# Fitting a minibinder to a DUF6088 helical surface

A binder for this site has to cover an oily stretch of helix while also accommodating the amides, hydroxyls and charges around it. Burying hydrocarbon is generally favorable, but burying a polar group without a partner is costly. The target is a DUF6088 family protein from Pseudomonas, possibly just one domain of it, and the binder is a 65-residue minibinder. All structures and binding effects here are computed, not measured.

Target sequence: MLLGAFIFYIAAVETRFGARKLAPEMIIRSLANVQSELIVATGASVSNKWGLTTQVPVRYVFLTTGRSRVLQVGKTTVSIRHAPRWLMALGATGAGDAIRALDWLGKASVGDAVSKLHKLLPESEWRALVSAHRSLPAWMAKAICARSNCT

Starting binder: SYSIYLALKDLMDYVEREGRVSRRDFLNKVEEVKNKYISPSEIAEFYYYALLAKEFVRNMGLFND

This is the structural model for those sequences.
């Protein structure tokens, strides 16, 4: 019976992942995968992770192409917020995260942030960011193209 | 929880009846059993097990796409 085999599979997985099964990051991964929905970290979170800011982000806030909603995960509240299409266009990639970080940091910080991103991103991700320049706000595209030929 | 067990049973019984399913049909059934059995407080835990179900069905070769 398929159910019996599945229950055995659950038991094997839970021996390995039992302590982490309800962690907010696991739940977000599960939700995104099951619903085929793009869900990613905020620009604030990415900026903090990459050392582009010293500000500590609001925890357990994520961006989606789907509808905004709130989940309860044990005692933790997880917020999933709808984001505009252009901000999500490169998906769950380093280049996509870079766009979200640059958007959060803002125009005044963009030059310094782009310089740091060029150094920290793998070359393939940097090229993806450059290739996307026409879909970005003008101030962001200008900063990116100041460091690479966008022709 | 018992509600999650019933949802997962219904989901597995569906896959067994169909033999093989598309990923789209599987997702639709996941949403159906969520709506049928799962309270708001159980949604997060349900999707953890729904991911395991998707991985299991894939590993068994039961997706037709």
């Amino acid at each position: 019976m398929l159910l019996g085999a599945f229950i055995f599979y659950i038991a094997a997985v839970e021996t390995r992942f039992g302590a982490r099964k309800l962690a907010p990051e696991m739940i977000i991964r599960s939700l995104a995968n099951v619903q085929s929905e793009l869900i990613v970290a905020t620009g604030a979170s990415v900026s903090n992770k990459w050392g582009l800011t010293t500000q500590v982000p609001v925890r357990y806030v994520f961006l989606t192409t789907g509808r905004s909603r709130v989940l309860q995960v044990g005692k933790t509240t997880v917020s999933i917020r709808h984001a505009p299409r252009w901000l999500m266009a490169l998906g769950a990639t380093g280049a996509g995260d870079a766009i979200r970080a640059l958007d959060w940091l803002g125009k005044a910080s963009v030059g310094d942030a782009v310089s740091k991103l060029h150094k920290l991103l793998p070359e393939s991700e940097w090229r993806a960011l450059v290739s996307a320049h026409r879909s970005l706000p003008a101030w962001m595209a200008k900063a990116i193209c100041a460091r690479s030929n966008c022709t | 929880s018992y509600s999650i067990y019933l949802a997962l049973k219904d989901l597995m019984d569906y896959v067994e009846r169909e033999g093989r399913v598309s990923r789209r049909d599987f997702l639709n059934k996941v949403e159906e059993v969520k709506n049928k059995y799962i309270s708001p407080s159980e949604i997060a835990e349900f999707y953890y097990y729904a991911l395991l179900a998707k991985e299991f069905v894939r590993n068994m070769g039961l997706f037709n796409d």

The binder's first helix lies against the target's L2, L3 and F6, its second reaches V34 and Q35, and its third spans the site. Each variant alters the running best, initially the starting binder.

## 1. A to I at position 50, F to Q at position 56

In the third helix, A50 touches the target's V34, and F56 nestles among its L2, A5, F6 and Y9. Is binding better after these replacements, or not?

Not: it is predicted to be far worse, with no reliable placement for the binder. Glutamine probably suits that oily patch poorly, and isoleucine may crowd V34, but their effects can't be separated.

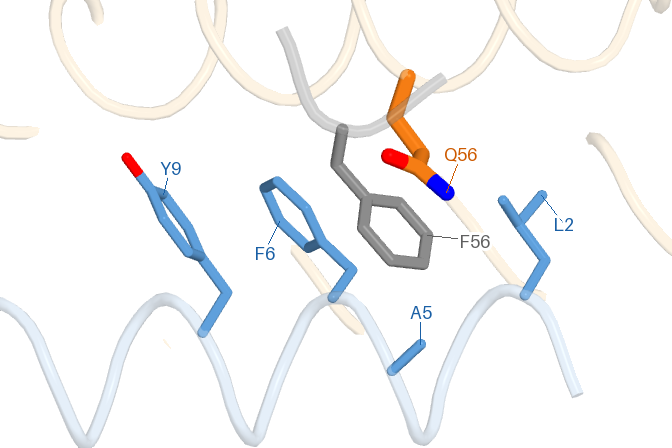
F to Q at position 56 near the target's L2, A5, F6 and Y9, with the old side chain gray, the new one orange and target residues blue. In every panel, a dashed line is a polar contact in that particular model; a bond that most other predictions lack is treated as absent in the text.

## 2. F to Y at position 56

This replacement adds a hydroxyl to the ring that meets the target's L2, A5, F6 and Y9. What is the expected effect?

Binding is likely impaired, and the docking becomes uncertain. The hydroxyl may lack room or a hydrogen-bonding partner.

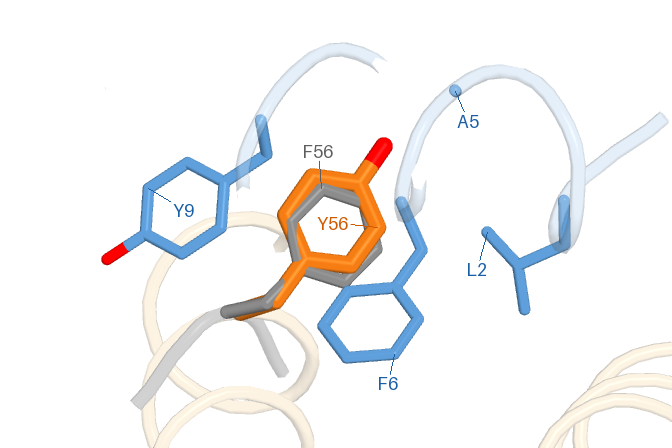
F to Y at position 56, with the target's L2, A5, F6 and Y9.

## 3. F to N at position 56

What happens when a short amide takes the ring's place against the same target patch?

Predicted binding decreases sharply, leaving no trustworthy arrangement. Asparagine is smaller and polar, so it presumably can't supply the ring's hydrophobic cover.

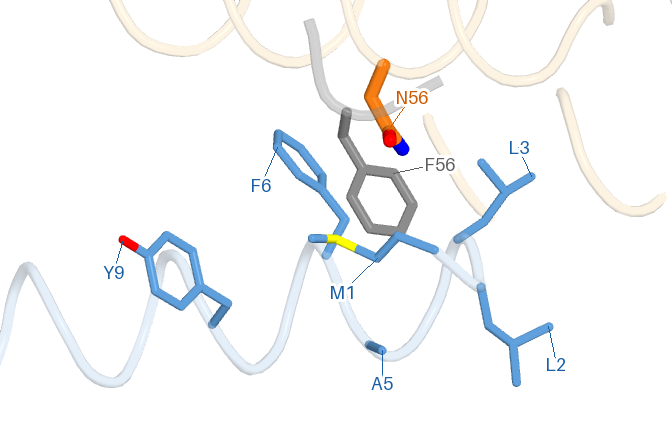
F to N at position 56, facing the target's L2, A5, F6 and Y9.

## 4. Y to F at position 49, L to A at position 52

Y49 rests on the target's I10 and hydrogen-bonds to its E14 and K21. L52 contacts the target's F6, Y9, I10 and V13. Is binding better with both trimmed?

No, it is predicted to be worse, and the interface is left in doubt. Phenylalanine lacks the hydrogen-bonding hydroxyl and alanine fills less space; either could matter.

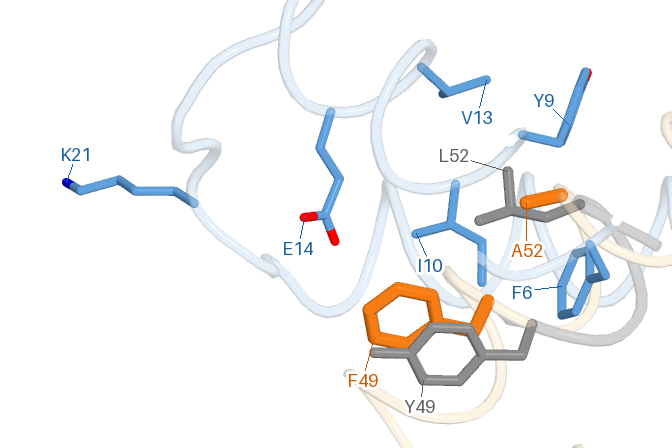
Y to F at position 49 and L to A at position 52, with the target's F6, Y9, I10, V13, E14 and K21.

## 5. L to V at position 62

L62, in a loop near the binder's end, touches the target's L2. How should valine compare?

It likely impairs binding, and no dependable complex emerges. The shorter side chain may not reach far enough to cover L2.

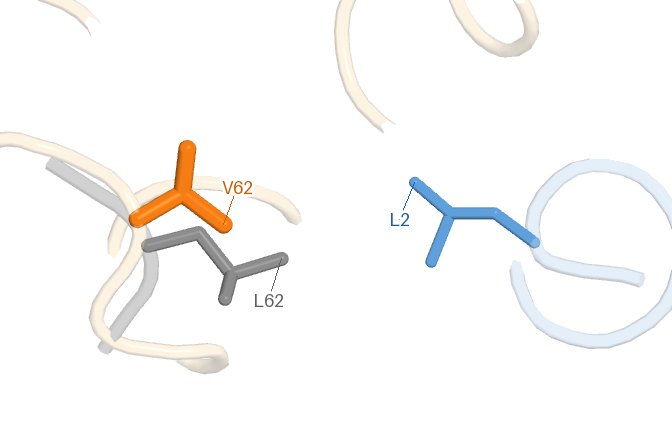
L to V at position 62, beside the target's L2.

## 6. K to R at position 54, F to H at position 56

K54 hydrogen-bonds to the target's N33, including its backbone, while F56 covers the patch around the target's F6. What happens when both change?

Predicted binding falls steeply, and the binder's position is unresolved. Histidine's polar ring plausibly shares the trouble of the other replacements at 56, though arginine may contribute.

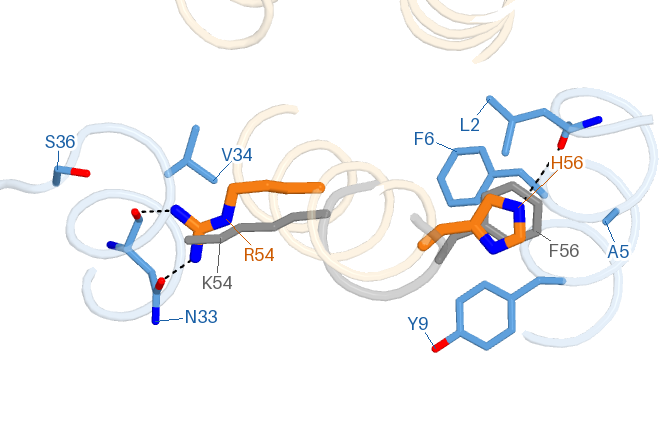
K to R at position 54 and F to H at position 56, with the target's L2, F6, Y9 and N33.

## 7. E to L at position 16, L to V at position 52

E16, in the first helix, touches the target's L2 and hydrogen-bonds to its backbone. L52 lies against the target's F6, Y9, I10 and V13. Does this pair bind better?

No, the prediction is worse, without a convincing fit. Leucine can't make that hydrogen bond, and valine has less reach and suits helices less well. Neither is singled out.

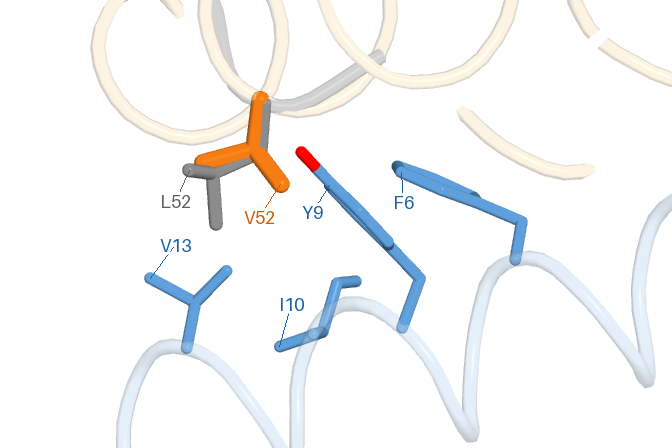
L to V at position 52, among the target's F6, Y9, I10 and V13.

## 8. L to S at position 51

L51, in the third helix, leans on the target's S30 and N33. What is expected from serine here?

Binding is likely much improved, and this variant becomes the running best. S51 keeps contact with S30 and hydrogen-bonds to N33. Its neighbors adjust: K54 trades a hydrogen bond with N33 for one with the target's S36, and E55 switches from the target's Y9 to N33. A small, neutral hydroxyl seems to suit this polar spot better than bulky hydrocarbon.

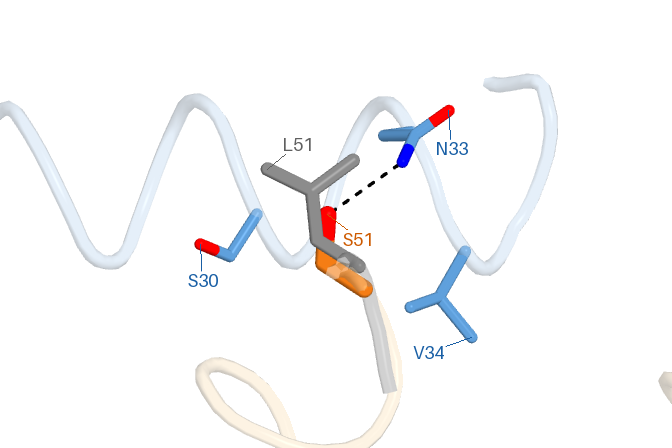
L to S at position 51, near the target's S30, N33 and V34.

## 9. Y to N at position 49

Y49 still touches the target's I10 and hydrogen-bonds to its E14 and K21. What does asparagine do to binding?

Predicted binding drops heavily, and no clear binding mode remains. Asparagine can hydrogen-bond, but is probably too short to reach those charges or cover I10.

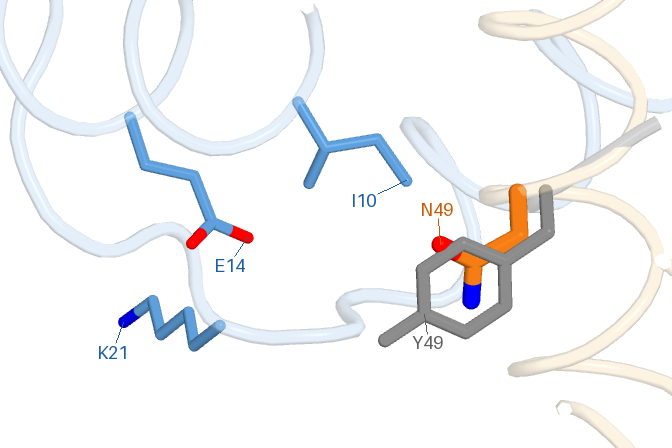
Y to N at position 49, with the target's I10, E14 and K21.

## 10. F to Y at position 56

F56 still meets the target's L2, A5, F6 and Y9. With S51 in place, is tyrosine better?

No, predicted binding is worse. Y56 keeps the same neighbors, so the contacts don't explain the loss, though an unpaired hydroxyl could.

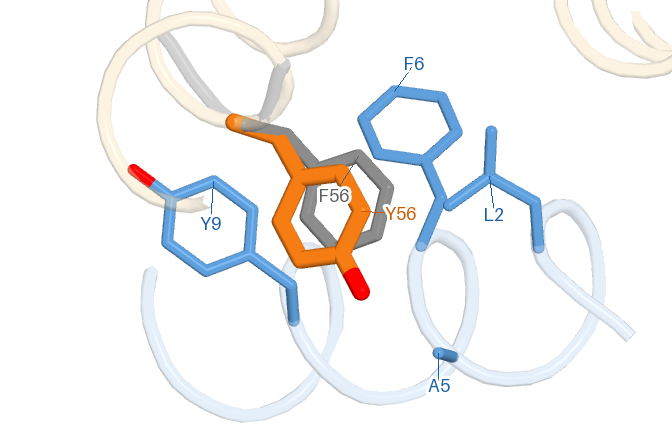
F to Y at position 56, against the target's L2, A5, F6 and Y9.

## 11. L to Q at position 27, S to P at position 39

L27, in the second helix, contacts the target's V34 and Q35. S39 sits in a loop without steady target contact. How is the pair expected to fare?

Binding is likely improved, and both replacements carry forward. Q27 gives up V34 but hydrogen-bonds to Q35, a natural pairing of amides. P39 also has no steady contact but might stiffen the loop, so the credit can't be assigned.

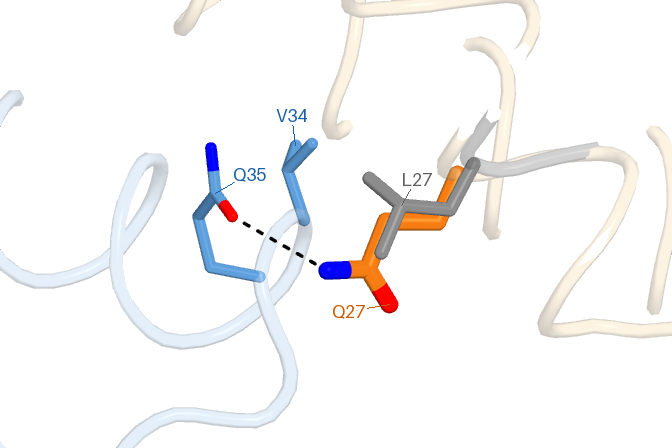
L to Q at position 27, beside the target's V34 and Q35.

## 12. Y to Q at position 48, K to R at position 54

Y48 only grazes the target's E14, M26, I27 and S30. K54 hydrogen-bonds to the target's S36 and the backbone of N33. What happens to binding?

It is predicted to decrease greatly, with no credible docking. The ring may matter more than its light contacts suggest, or arginine may fit the lysine's site badly.

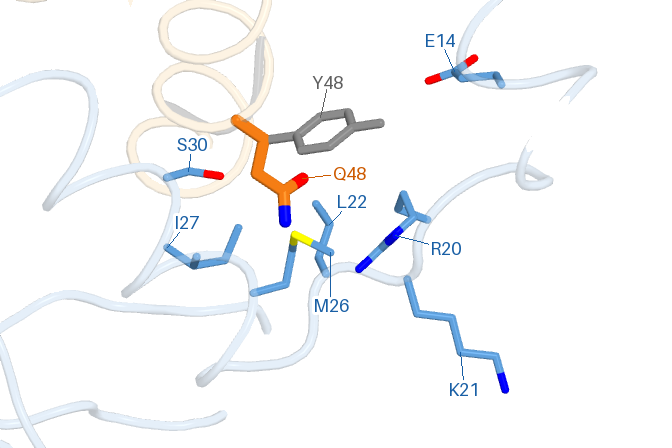
Y to Q at position 48, overlaid on the earlier design's pose, with the target's E14, M26, I27 and S30.

## 13. F to Y at position 56

The running best now includes Q27 and P39, and F56 retains the target's L2, A5, F6 and Y9. Is tyrosine better in this setting?

No, it is predicted to be far worse. Y56 holds A5, F6 and Y9 but loses L2, suggesting that the hydroxyl disturbs the ring's fit.

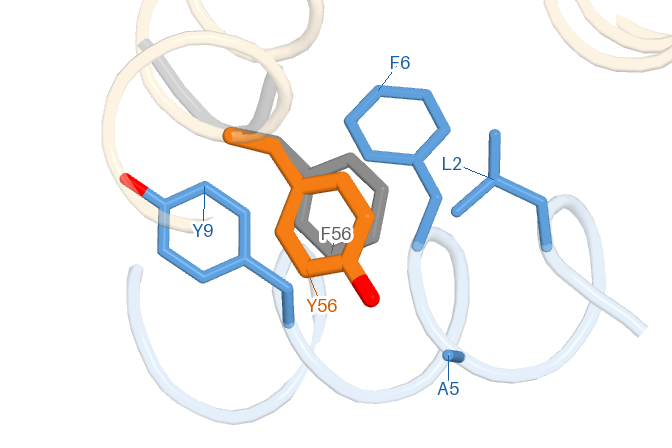
F to Y at position 56, near the target's L2, A5, F6 and Y9.

## 14. A to M at position 44, F to N at position 56

A44, in the third helix, touches the target's I27 and V73, while F56 sits against its L2, A5, F6 and Y9. What is the expected result?

Binding is likely severely impaired, and the complex is poorly defined. Asparagine at 56 was very damaging alone, so this says little about methionine.

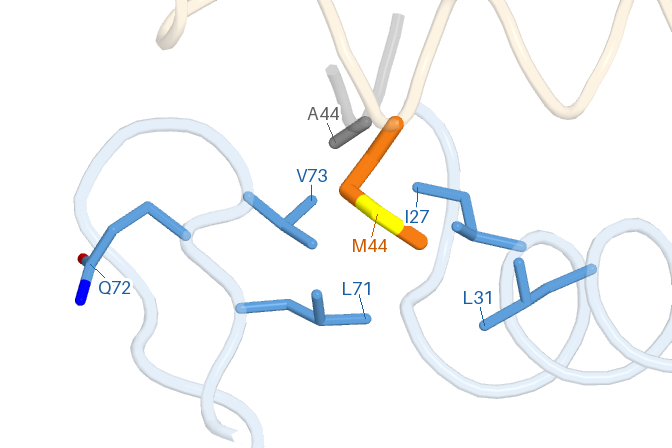
A to M at position 44, with the target's I27, L71 and V73.

## 15. E to D at position 55

E55 now only brushes the target's Y9 and N33. What happens when this acid is shortened?

Predicted binding increases, giving a new running best. D55 hydrogen-bonds to N33, as does the backbone of the binder's S51, although its I43 loses the target's L71. The shorter, less flexible side chain probably holds its carboxylate closer to the amide.

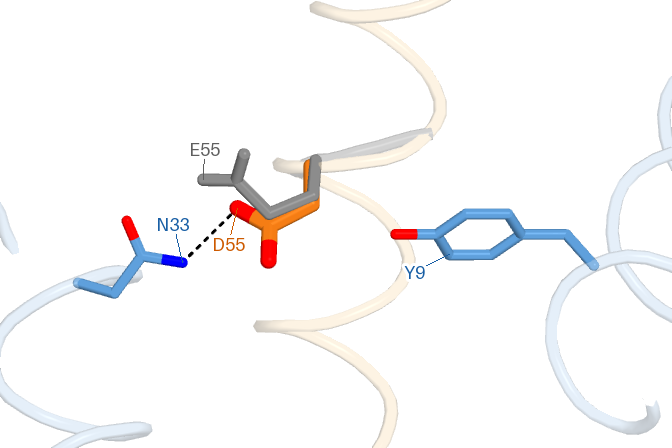
E to D at position 55, with the target's Y9 and N33.

## 16. Q to L at position 27, S to D at position 51

Q27 hydrogen-bonds to the target's Q35, backbone included. S51 touches the target's S30 and hydrogen-bonds to N33. Is binding better after both replacements?

No, it is predicted to be far worse. L27 regains V34 but loses the hydrogen bonds. D51 bonds to S30 and N33, and D55 to the target's Y9, while K54 loses the target's S36 and A44 its I27. Burying a charge near D55 may be costly, but either replacement could be responsible.

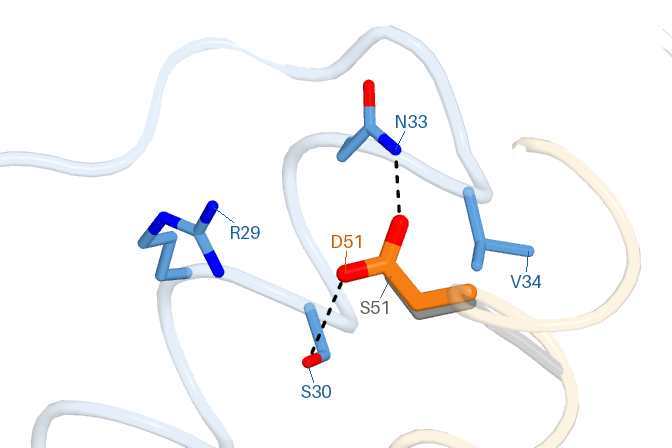
S to D at position 51, near the target's S30, N33 and V34.

## 17. E to H at position 16

E16 touches the target's L2 and hydrogen-bonds to its backbone. How is histidine expected to compare?

Binding is likely comparable, so the running best stands. H16 keeps the contact without the hydrogen bond, and the binder's Y48 shifts from the target's K21 to R20 and L22. That bond appears dispensable.

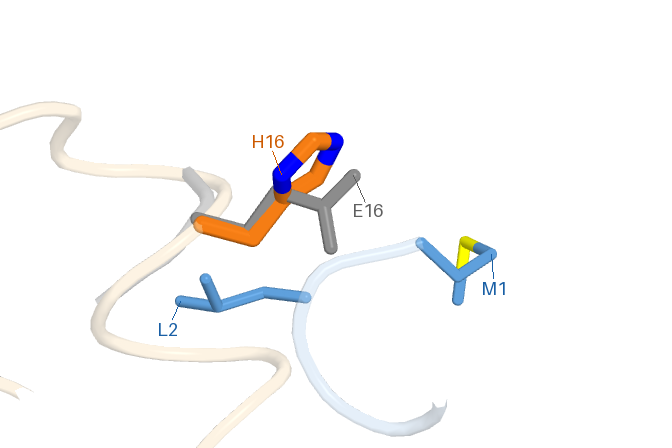
E to H at position 16, beside the target's M1 and L2.

## 18. N to Q at position 59

N59, in the third helix, just skims the target's Y9. What does a longer amide do?

Predicted binding stays about level, and N59 is retained. Q59 gains a hydrogen bond to Y9, which may merely replace one with water.

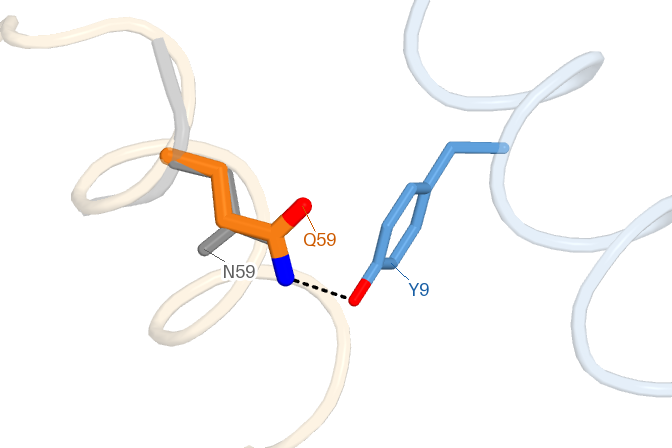
N to Q at position 59, with the target's Y9.

## 19. A to V at position 53

A53, in the third helix, sits against the target's F6. Is valine better, or not?

Not: predicted binding is worse. V53 still touches F6, but the binder's L8, L52 and F56 lose the target's F6, Y9 and L2, respectively. The extra bulk seems to wedge the surfaces apart.

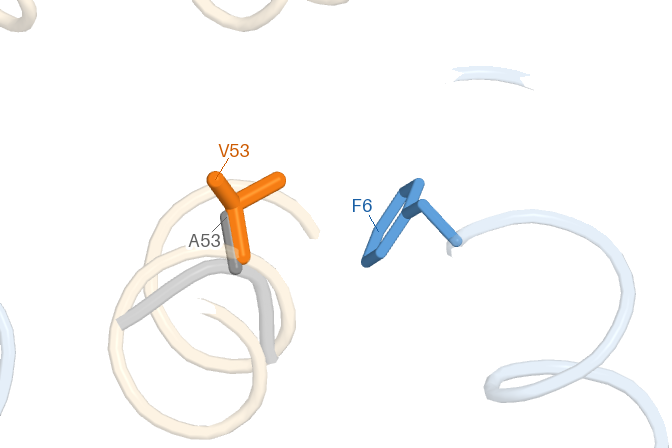
A to V at position 53, against the target's F6.

## What this target wants

The best design overall is variant 15, carrying L to Q at position 27, S to P at position 39, L to S at position 51 and E to D at position 55. Its interface is confidently modelled, and its predicted binding is far better than the starting binder's.

Final binder: SYSIYLALKDLMDYVEREGRVSRRDFQNKVEEVKNKYIPPSEIAEFYYYASLAKDFVRNMGLFND

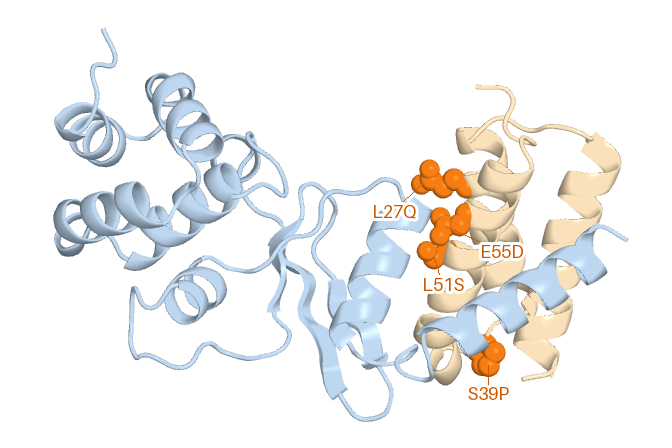
The final complex, with the target pale blue, the binder pale orange and side chains that differ from the start as orange spheres.

Against the target's oily first helix, the predictions favor closely fitted hydrophobic side chains: phenylalanine at binder position 56, a small alanine at 53 and a full-length leucine at 62. Leucine at 52 looks worth keeping, though it was never changed alone. Position 49 favors tyrosine, which combines nonpolar contact with reach to the target's E14 and K21.

Around the target's N33, the predictions favor short polar side chains: serine at 51 and aspartate at 55. Lysine at 54 and glutamine at 27 extend the hydrogen bonding to the target's S36 and Q35, although neither was tested in isolation. Positions 16 and 59 tolerate some change.

They disfavor polar groups at 56, even a single hydroxyl, along with extra bulk at 53, shorter side chains at 49 and 62, and possibly a charge at 51.